Lecture notes: reading substitutions at a minibinder interface on a NIPSNAP domain protein

Target (NIPSNAP domain-containing protein, from Bacteria): MSAPIWIIDDVVVRPGHGPAFLQRYLKEYAPGAASRGMTLVHQMVEPAMWLDDEPNRILLIWSVPDAGAMWVSKHVARMTTDVTAFWEETAPPFIISRKRSITAEASQLEALANV
Starting binder (68-residue minibinder): GIVESNEKAIILKGGKYYKANILVSVDLDTGDYEITIIDAEEITAEEADELYEKSRQDPDRNYEHFPI

Computed backbone of the complex, before any changes:
């Protein structure tokens, strides 16, 4: 039985830099993530407008079909340098902070525990 | 083919938190995987939270919460 894993990038962008960051993310990060088996499901912006003088928060929500797919994606990402290059070289001028969460639907937690 | 990696994990079992070294074996073609716990050290809930939060912020993140 499969239970999807949801991978969430939670990014606080510098004031006025939201549109540019999202454009760079979709052009320079997202294709690599997709090639590793991740599917981009939502691109959310908080508040629901681009701000010029205040930070926006951007949620990029991805899925993989199961835990095995998550491990494949993680292993493949380590074999390339583009993930590190994006977050350590490309992203810093645009963002204040970021974090990534690996999540699952609460109803699927027992199945994922594999017991 | 099959690849192996040493990973760090935060495990919740029996109401207690552990930081653990695990070996993850994955078949890159099929997605089949196996997790072997190499060692585990009990930690407090506060320590687990700090490790997890740091891991979420670091692109070289080494601690994951995996129930598997």
């Amino acid at each position: 039985m499969s239970a999807p894993i949801w991978i969430i990038d939670d990014v606080v962008v510098r004031p006025g830099h939201g549109p540019a960051f999202l454009q760079r993310y979709l052009k320079e990060y997202a294709p690599g993530a997709a090639s590793r088996g991740m599917t981009l499901v939502h691109q959310m912006v908080e508040p629901a407008m681009w701000l010029d003088d205040e930070p926006n928060r951007i949620l990029l929500i991805w899925s993989v079909p199961d835990a095995g797919a998550m491990w494949v994606s993680k292993h493949v990402a380590r074999m390339t340098t583009d993930v590190t290059a994006f977050w350590e070289e490309t992203a810093p001028p645009f963002i204040i902070s970021r974090k990534r969460s690996i999540t699952a639907e609460a109803s699927q937690l027992e199945a994922l525990a594999n017991v | 083919g099959i690849v192996e990696s040493n990973e760090k994990a935060i495990i919740l079992k029996g109401g207690k938190y552990y930081k653990a070294n695990i070996l993850v074996s994955v078949d890159l073609d099929t997605g089949d995987y196996e997790i072997t716990i190499i060692d585990a050290e009990e930690i407090t809930a506060e320590e687990a939270d700090e490790l997890y939060e740091k891991s979420r912020q670091d692109p070289d993140r080494n601690y994951e919460h995996f129930p598997i």

The target's site combines a helical stretch from Ala67 to Arg78, a strand from Arg98 to Ile102, and nearby residues such as Val83 and the tail from Leu112 to Val115. Trp71 offers a broad aromatic surface near the center. Around it lie basic residues: Lys74, Arg78, Arg98, Lys99 and Arg100.

In the starting binder, strand residues Val24, Tyr33 and Phe66 rested on the target's Trp71, and Val3 covered His75. Glu7 touched Trp71 and formed a salt bridge with Arg78, while Glu64 formed one with Lys74. Leu28 met Val72, and helix residue Arg56 lay along Lys99 and Arg100.

Every structure and every binding outcome below was calculated; none was measured in a laboratory. Each variant was compared with the current lead, the best design up to that point.

1. Pro59His and Ile68Leu, both in binder loops. Benchmarked against the current lead, this variant was predicted to rank about equally for binding, so the lead stayed as it was. Pro59 had only grazed the target's Arg98. His59 reached Val83, Thr84, Trp87 and Glu88, with a hydrogen bond to Glu88. Residue 68 made only slight contact either way. The new histidine contacts perhaps formed too far from the main site to matter much.

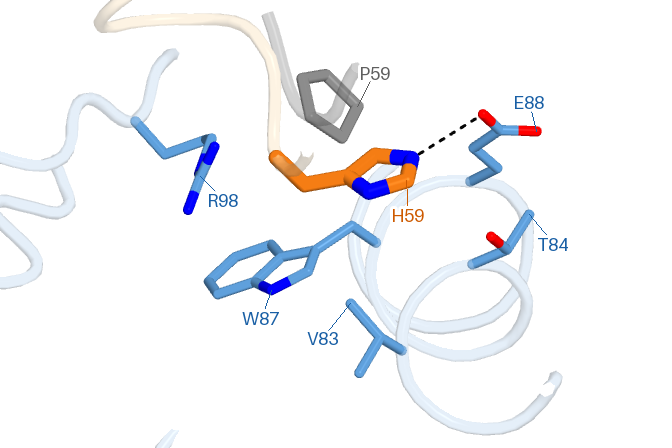
Close-up of Pro59His, with the old side chain gray, the new one orange, and the target's Val83, Thr84, Trp87, Glu88 and Arg98 blue. These views use one predicted model apiece and draw its polar contacts as dashes; the text counts only contacts that most of the models share.

2. Gly31Ala and Glu64Ile, both on binder strands. With these substitutions in place, the binder was predicted to bind the target far better, and it became the new lead. Ala31 settled against the target's Gly68, which Gly31 had only brushed. Ile64 gave up the salt bridge with Lys74 and had no steady contact of its own. Elsewhere, Tyr33 gained a hydrogen bond to Asn114, Asp60 a salt bridge with Arg98, and Tyr63 contact with Ile102. Alanine's extra methyl group may have filled space beside Gly68, but the two substitutions were not separated.

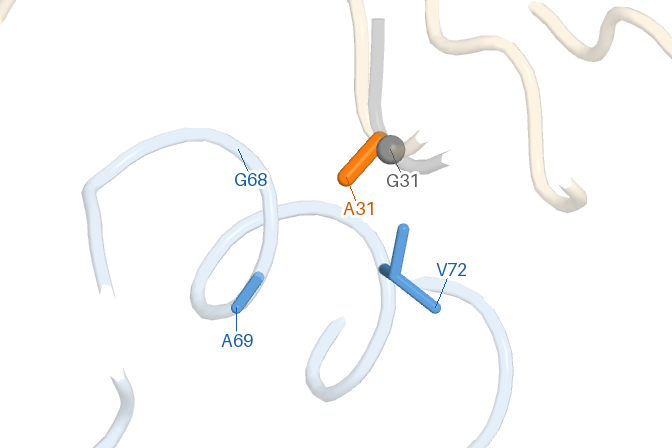
Close-up of Gly31Ala with the target's Gly68, Ala69 and Val72.

3. Tyr33Thr, on a strand, and Pro59Asp, in a loop. In comparison to the current lead, the binder carrying both showed a large predicted loss of affinity and was set aside. Tyr33 had covered the target's Ala67, Gly68 and Trp71 and hydrogen-bonded to Asn114; Thr33 kept only Trp71. Asp59 gained a salt bridge with Arg100, while neighboring Asp60 lost its own with Arg98. Threonine is small and not aromatic, so lost surface at position 33 is a likely contributor, though Pro59Asp may have played a part.

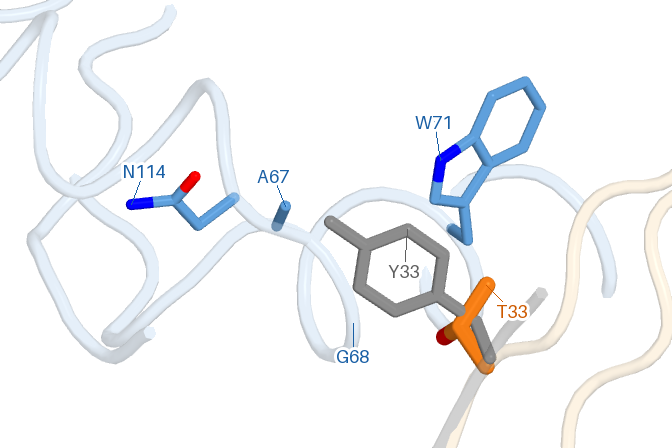
Close-up of Tyr33Thr with the target's Ala67, Gly68, Trp71 and Asn114.

4. Val24Asn, on a strand, and Arg56Gly, on the helix. The pair was predicted to make the binder bind the target far worse, and the lead did not change. Asn24 still touched the target's Trp71 and added a hydrogen bond to His75. Gly56 kept its backbone hydrogen bond with Arg100, but the arginine side chain's contact with Lys99 and its hydrogen bonds to Ser101 and the backbone of Arg100 were gone. The whole pose also shifted. Glycine has no side chain to replace those contacts, which may explain part of the loss.

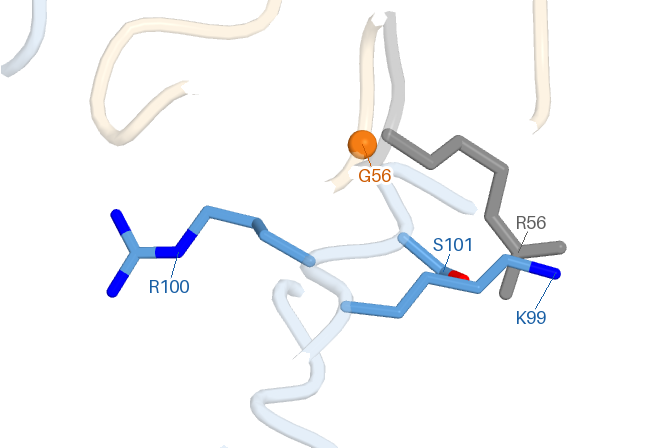
Close-up of Arg56Gly with the target's Lys99, Arg100 and Ser101.

5. Leu28Phe, in a loop, and Arg56Lys, on the helix. Benchmarked against the current lead, this variant was predicted to rank far lower for binding, and it was not kept. Phe28 held the target's Val72 and His75 and added Val76. Lys56 stayed against Lys99 and Arg100 but lost the side-chain hydrogen bonds to Ser101 and the backbone of Arg100. The pose shifted, and Asp60 lost its salt bridge with Arg98. Lysine carries arginine's charge but has fewer hydrogen-bonding groups, a possible factor here alongside the bulkier Phe28.

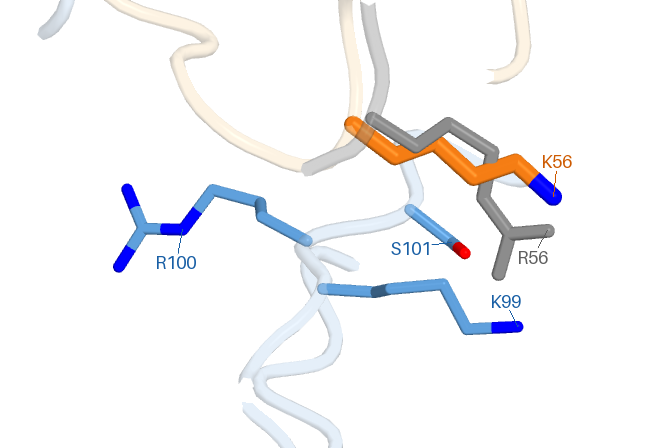
Close-up of Arg56Lys with the target's Lys99, Arg100 and Ser101.

6. Tyr33His, on a strand, and Asp60Tyr, in a loop. With both in place, the binder was predicted to bind the target far worse, so the lead remained. His33 kept Tyr33's contacts with the target's Ala67, Gly68 and Trp71 and added Val115, but lost the hydrogen bond to Asn114. Tyr60 touched Arg78 and Val83, with hydrogen bonds to Arg78 and Thr84, yet the salt bridge between Asp60 and Arg98 was gone. Losing a negative charge in such basic surroundings may have hurt.

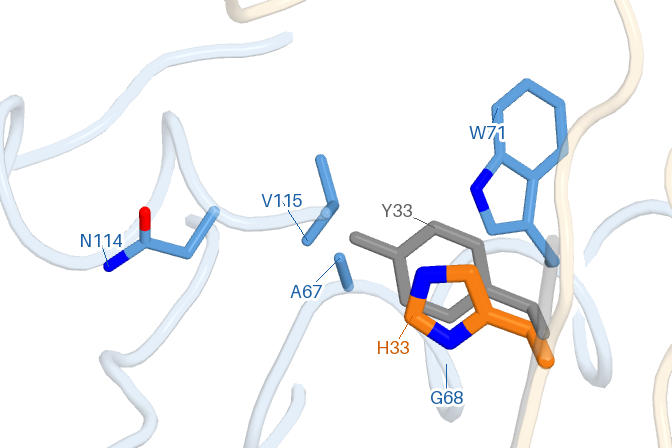
Close-up of Tyr33His with the target's Ala67, Gly68, Trp71, Asn114 and Val115.

7. Asn6Pro and Val26Ile, on strands, with Pro59Gly and Asn62Gln, in loops. In comparison to the current lead, the binder carrying all four showed a predicted gain in affinity, and it became the new lead. Pro6 made a backbone hydrogen bond to the target's Arg78, and Ile26 stayed on Trp71. Gly59 loosened its hold on Arg98 and Arg100, while Gln62's side chain hydrogen-bonded to the backbone of Arg100. In the shifted pose, Ser5 gained hydrogen bonds to His75 and Arg78, but Asp60 lost Arg98 and Tyr33 lost Asn114. The new polar contacts plausibly helped; no single substitution can take the credit.

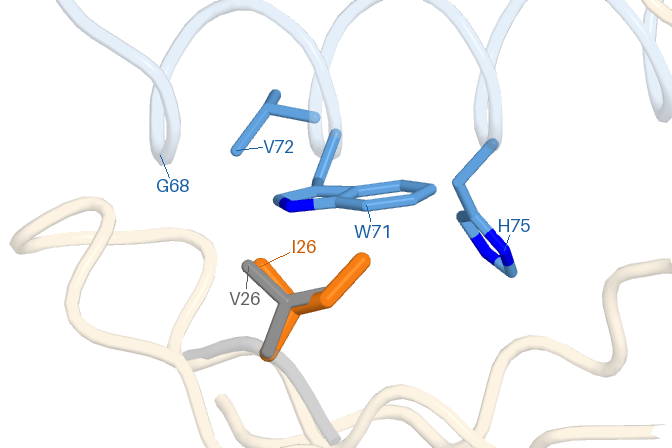
Close-up of Val26Ile with the target's Gly68, Trp71, Val72 and His75.

8. Glu7Gln, Val24Trp and Phe66Met, on strands, with Gln57Tyr, on the helix. Together they were predicted to make the binder bind the target far worse, and the lead stood. Before the change, Glu7 formed salt bridges with the target's Lys74 and Arg78, Val24 sat on Trp71, Gln57 made a backbone hydrogen bond to Arg98, and Phe66 touched Ile5, Ala67, Met70, Trp71 and Ile102. The variant's predicted placement was too uncertain to read any new contacts, so the cause remains open.

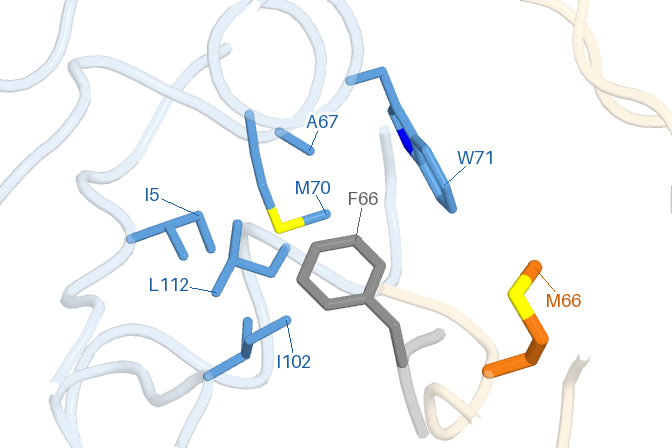
Close-up of Phe66Met with the target's Ile5, Ala67, Met70, Trp71, Ile102 and Leu112.

9. Asp60Gln and Ile68Met, both in loops. Benchmarked against the current lead, this variant was predicted to rank lower for binding and was not carried forward. Asp60 had made a backbone hydrogen bond to the target's Lys74, touched Ala77 and formed a salt bridge with Arg100. Gln60 kept the bond to Lys74 and added side-chain hydrogen bonds to Thr84 and the backbone of Ala77, but lost the salt bridge. Met68 lost even the light touch Ile68 had on Trp71. Glutamine is neutral, so the missing charge may have outweighed the new hydrogen bonds.

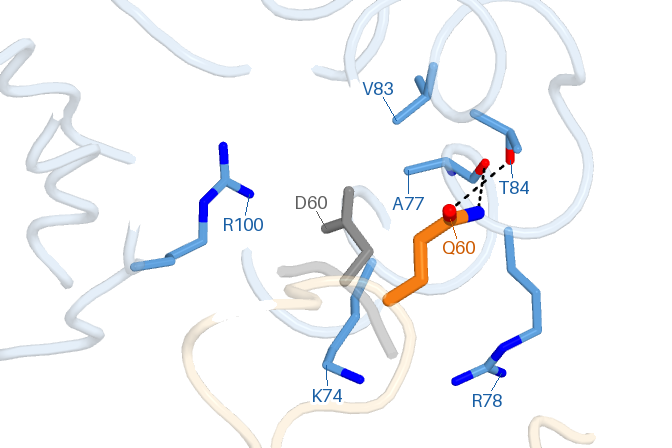
Close-up of Asp60Gln with the target's Lys74, Ala77, Arg78, Val83, Thr84 and Arg100.

10. Ile26Ala, on a strand, and Asp58Glu, on the helix. With these in place, the binder was predicted to bind the target far worse, and the lead was unchanged. Ile26 had rested on the target's Trp71; Ala26 only grazed Val72. Residue 58 brushed Arg98 before and after. Ser5 also lost its hydrogen bond to Arg78. Alanine offers much less hydrophobic surface than isoleucine, a likely reason for the drop.

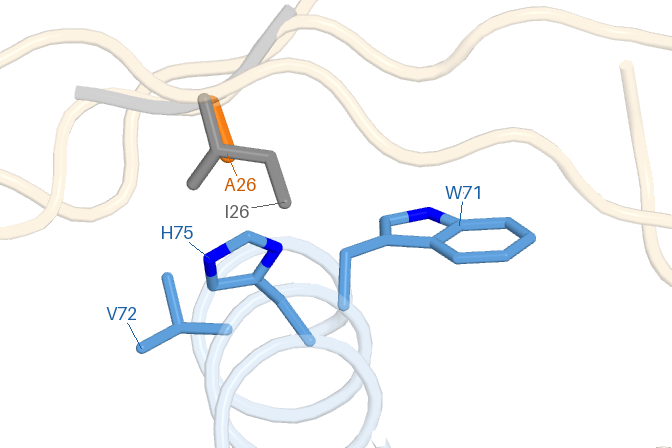
Close-up of Ile26Ala with the target's Trp71, Val72 and His75.

11. Ser5Thr, Ile22Met, Ile26Ala and Tyr33Arg, all on strands. In comparison to the current lead, the binder carrying them showed a large predicted loss of affinity, and it was dropped. Thr5 kept the target's His75 but lost Arg78. Met22 gained contact with Trp71, whereas Ala26 lost it. Arg33 held Trp71 but not Ala67 or Gly68. Two nonpolar or aromatic surfaces were given up at positions 26 and 33, which may outweigh Met22's gain, though their shares cannot be separated.

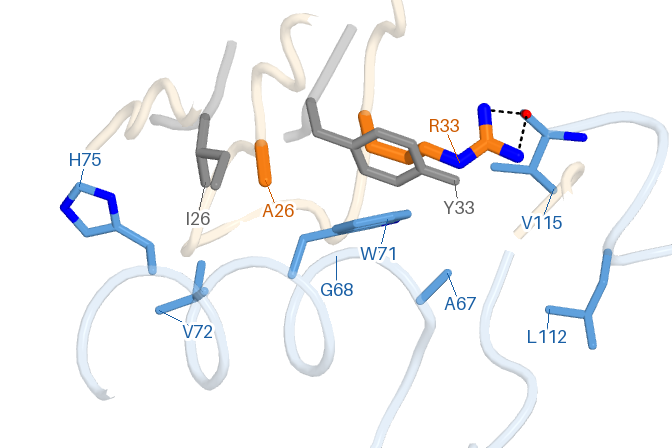
Close-up of Tyr33Arg and Ile26Ala with the target's Ala67, Gly68, Trp71, Val72, His75, Leu112 and Val115.

12. Glu53Asp and Arg56Gln, both on the helix. The pair was predicted to make the binder bind the target far worse, so the lead stayed. Glu53 had formed a salt bridge with the target's Lys99; Asp53 had no steady contact. Gln56 kept Arg56's contact with Lys99 and its hydrogen bonds to Arg100 and Ser101. Aspartate is shorter than glutamate, so its failure to reach Lys99 may be the larger problem, but Arg56Gln cannot be cleared.

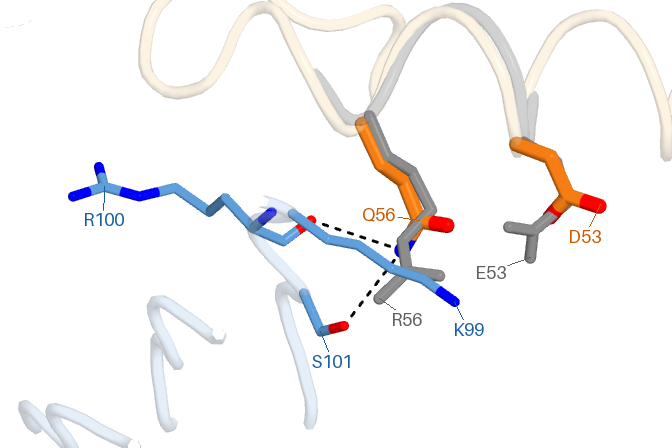
Close-up of Arg56Gln and Glu53Asp with the target's Lys99, Arg100 and Ser101.

13. Asp60Asn and Pro67Phe, both in loops. Benchmarked against the current lead, this variant was predicted to rank far lower for binding and was not adopted. Asn60 lost the salt bridge with the target's Arg100, along with Lys74 and Ala77, and merely grazed Arg98. Phe67 lost Pro67's contacts with Leu112 and Ala113. Arg56 and Gln57 also lost hydrogen bonds to the target's strand. Asparagine has no charge to offer Arg100, which may account for some of the loss.

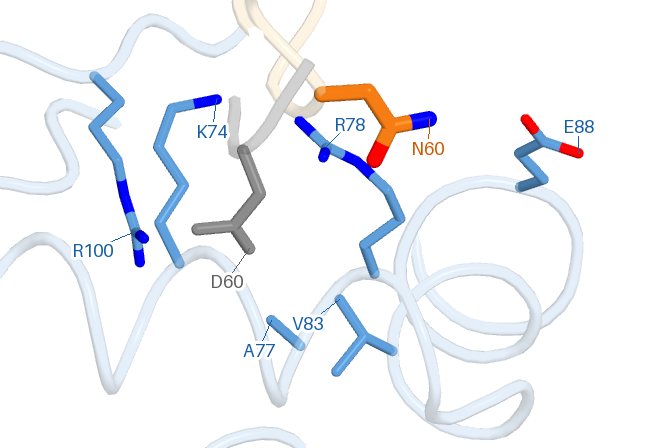
Close-up of Asp60Asn with the target's Lys74, Ala77, Arg78, Val83, Glu88 and Arg100.

14. Asp58Glu, on the helix, and Arg61Gln, in a loop. With both in place, the binder was predicted to bind the target about the same, and the lead was retained. Glu58 gained a backbone hydrogen bond to the target's Arg98. Gln61 gave up Arg61's hold on Arg78, and Asp60 lost its salt bridge with Arg100. Removing a positive charge beside Arg78 may have offset those losses. Since Asp58Glu did no clear harm here, Ile26Ala becomes the likelier culprit in variant 10.

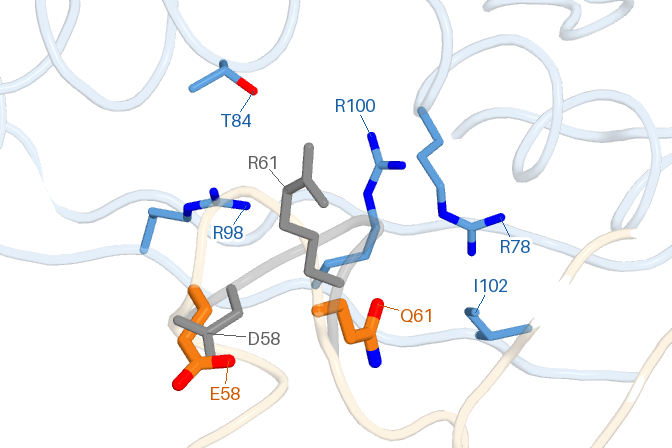
Close-up of Arg61Gln and Asp58Glu with the target's Arg78, Thr84, Arg98, Arg100 and Ile102.

15. Val3Thr, Glu7Trp and Val24Met, on strands, with Asp58Gln, on the helix. In comparison to the current lead, the binder carrying all four showed a large predicted loss of affinity, leaving the lead in place. Thr3 still covered the target's His75, and Met24 touched both Trp71 and His75. Trp7 stayed against Trp71, Lys74 and Arg78 but lost both salt bridges. Ser5 also lost contacts with His75 and Arg78. Tryptophan cannot supply glutamate's negative charge, a plausible contributor among several changes.

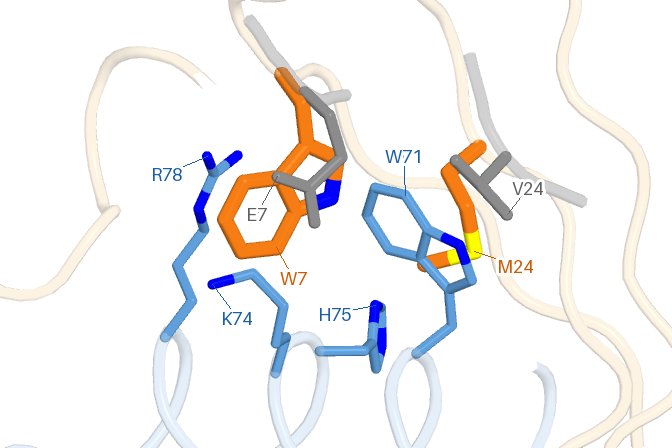
Close-up of Glu7Trp and Val24Met with the target's Trp71, Lys74, His75 and Arg78.

16. Val3Asp, Ser5Gln, Pro6Gln and Val24Ile, all on strands. Together they were predicted to make the binder bind the target far worse, and they were not kept. Asp3 still covered the target's His75 and added a hydrogen bond, while Ile24 kept Trp71. Gln5, however, lost Ser5's hydrogen bonds to His75 and Arg78, and Gln6 lost Pro6's backbone hydrogen bond to Arg78. The weakened polar contacts along this edge may have contributed; the individual effects are unresolved.

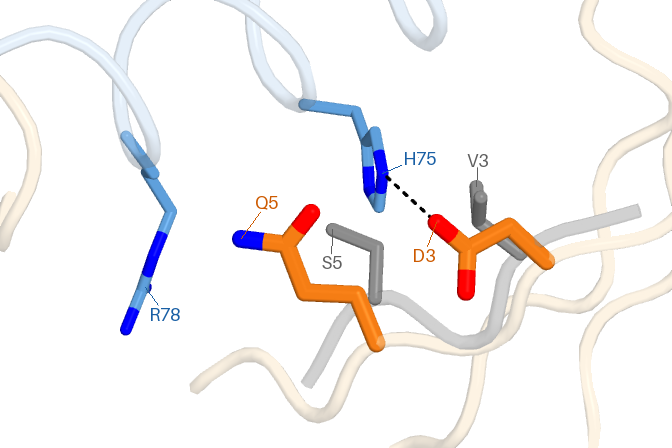
Close-up of Ser5Gln and Val3Asp with the target's His75 and Arg78.

17. Glu53Trp, on the helix, and Pro67Tyr, in a loop. Benchmarked against the current lead, this variant was predicted to rank far lower for binding, so the lead held. Trp53 lost the salt bridge with the target's Lys99, and Tyr67 lost Leu112 and Ala113; neither found a steady replacement. Phe66 also let go of Ile5 and Ala67. Tryptophan has no negative charge for Lys99, which may be part of the explanation.

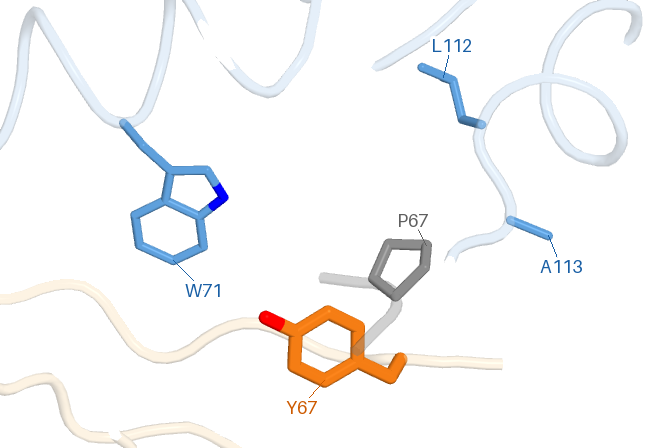
Close-up of Pro67Tyr with the target's Trp71, Leu112 and Ala113.

18. Ile43Val, in a loop, and Phe66Leu, on a strand. With these in place, the binder was predicted to bind the target better, and it became the new lead. Residue 43 had no steady target contact before or after. Leu66 only skimmed the target's Trp71, giving up Phe66's contacts with Ile5, Ala67, Met70 and Ile102. Gln62 gained a backbone hydrogen bond to Lys74 and contact with Arg100. These contacts do not clearly explain the improvement, because more surface seems to have been lost at position 66 than gained.

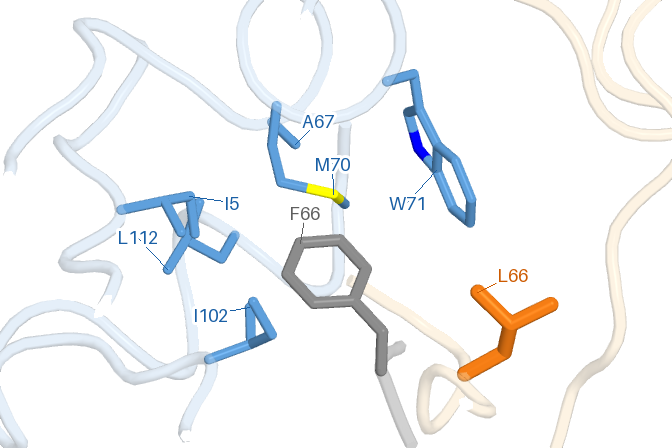
Close-up of Phe66Leu with the target's Ile5, Ala67, Met70, Trp71, Ile102 and Leu112.

19. Val3Gln and Val24Phe, both on strands. In comparison to the current lead, the binder carrying both showed a large predicted loss of affinity, and the lead was not replaced. Gln3 exchanged its packing against the target's His75 for a hydrogen bond. Phe24 kept Trp71 and added Val72 and His75, but Ile26 lost Trp71, Leu28 lost Val72, and Ala31 lost Gly68. The larger phenylalanine may have crowded out these neighbors.

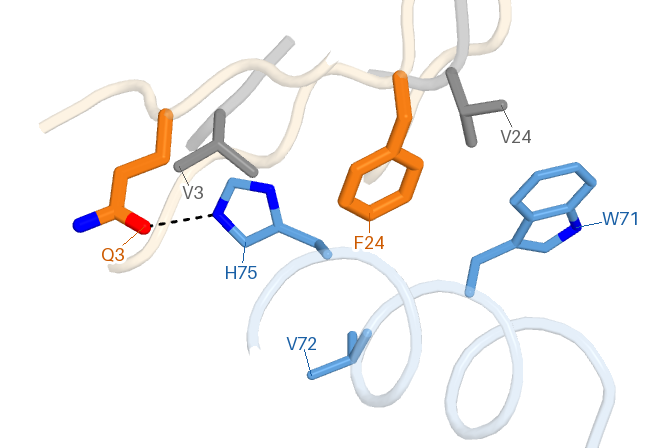
Close-up of Val24Phe and Val3Gln with the target's Trp71, Val72 and His75.

The overall best design was variant 18, predicted to bind far better than the starting binder.

Final binder: GIVESPEKAIILKGGKYYKANILVSIDLDTADYEITIIDAEEVTAEEADELYEKSRQDGDRQYIHLPI

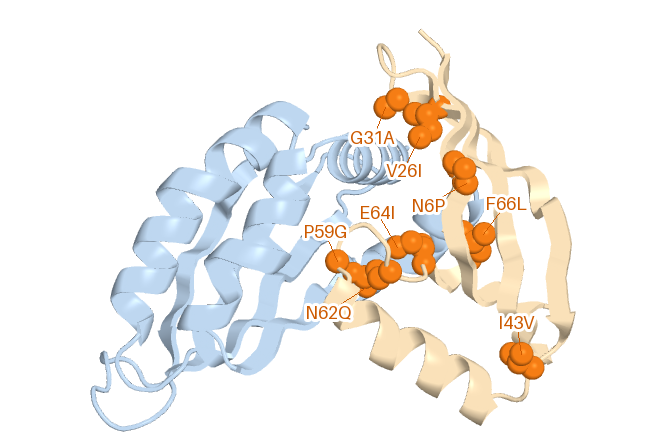
The whole final complex, with the target pale blue, the binder pale orange, and the side chains that differ from the start shown as orange spheres.

What this target wants from a binder

The predictions favor a nonpolar strand surface over the target's Trp71. Isoleucine at 26 is the best-supported choice, since both alanine variants fell far behind. Tyrosine at 33 and valine at 24 also look worth keeping: every replacement tried there accompanied a large loss, even when contact with Trp71 survived, though always alongside other substitutions. Alanine at 31 and isoleucine at 64 arrived together in a strong improvement. Leucine at 66 came with a gain that its contacts do not explain.

Around that center, the basic residues favor acids on the binder. Glu7 faces Lys74 and Arg78, Glu53 faces Lys99, and Asp60 faces Arg100. Replacing any of them went with a predicted loss, including the shorter aspartate at 53. Even so, variant 14 held its rank without the Asp60 salt bridge, so that contact alone may not be decisive.

Hydrogen bonds complete the edge. Arg56 and Gln62 reach the target's strand at Arg100, while Ser5 and Pro6 engage Arg78. Arg56 is an exception to the charge rule, because it sits near Lys99 yet none of its replacements was predicted to help.

The predictions advise against trimming Ile26, neutralizing the acids, or placing bulky aromatics at 24 or 67. The last two cautions rest on combined substitutions, so they are best treated as leads for single-change tests.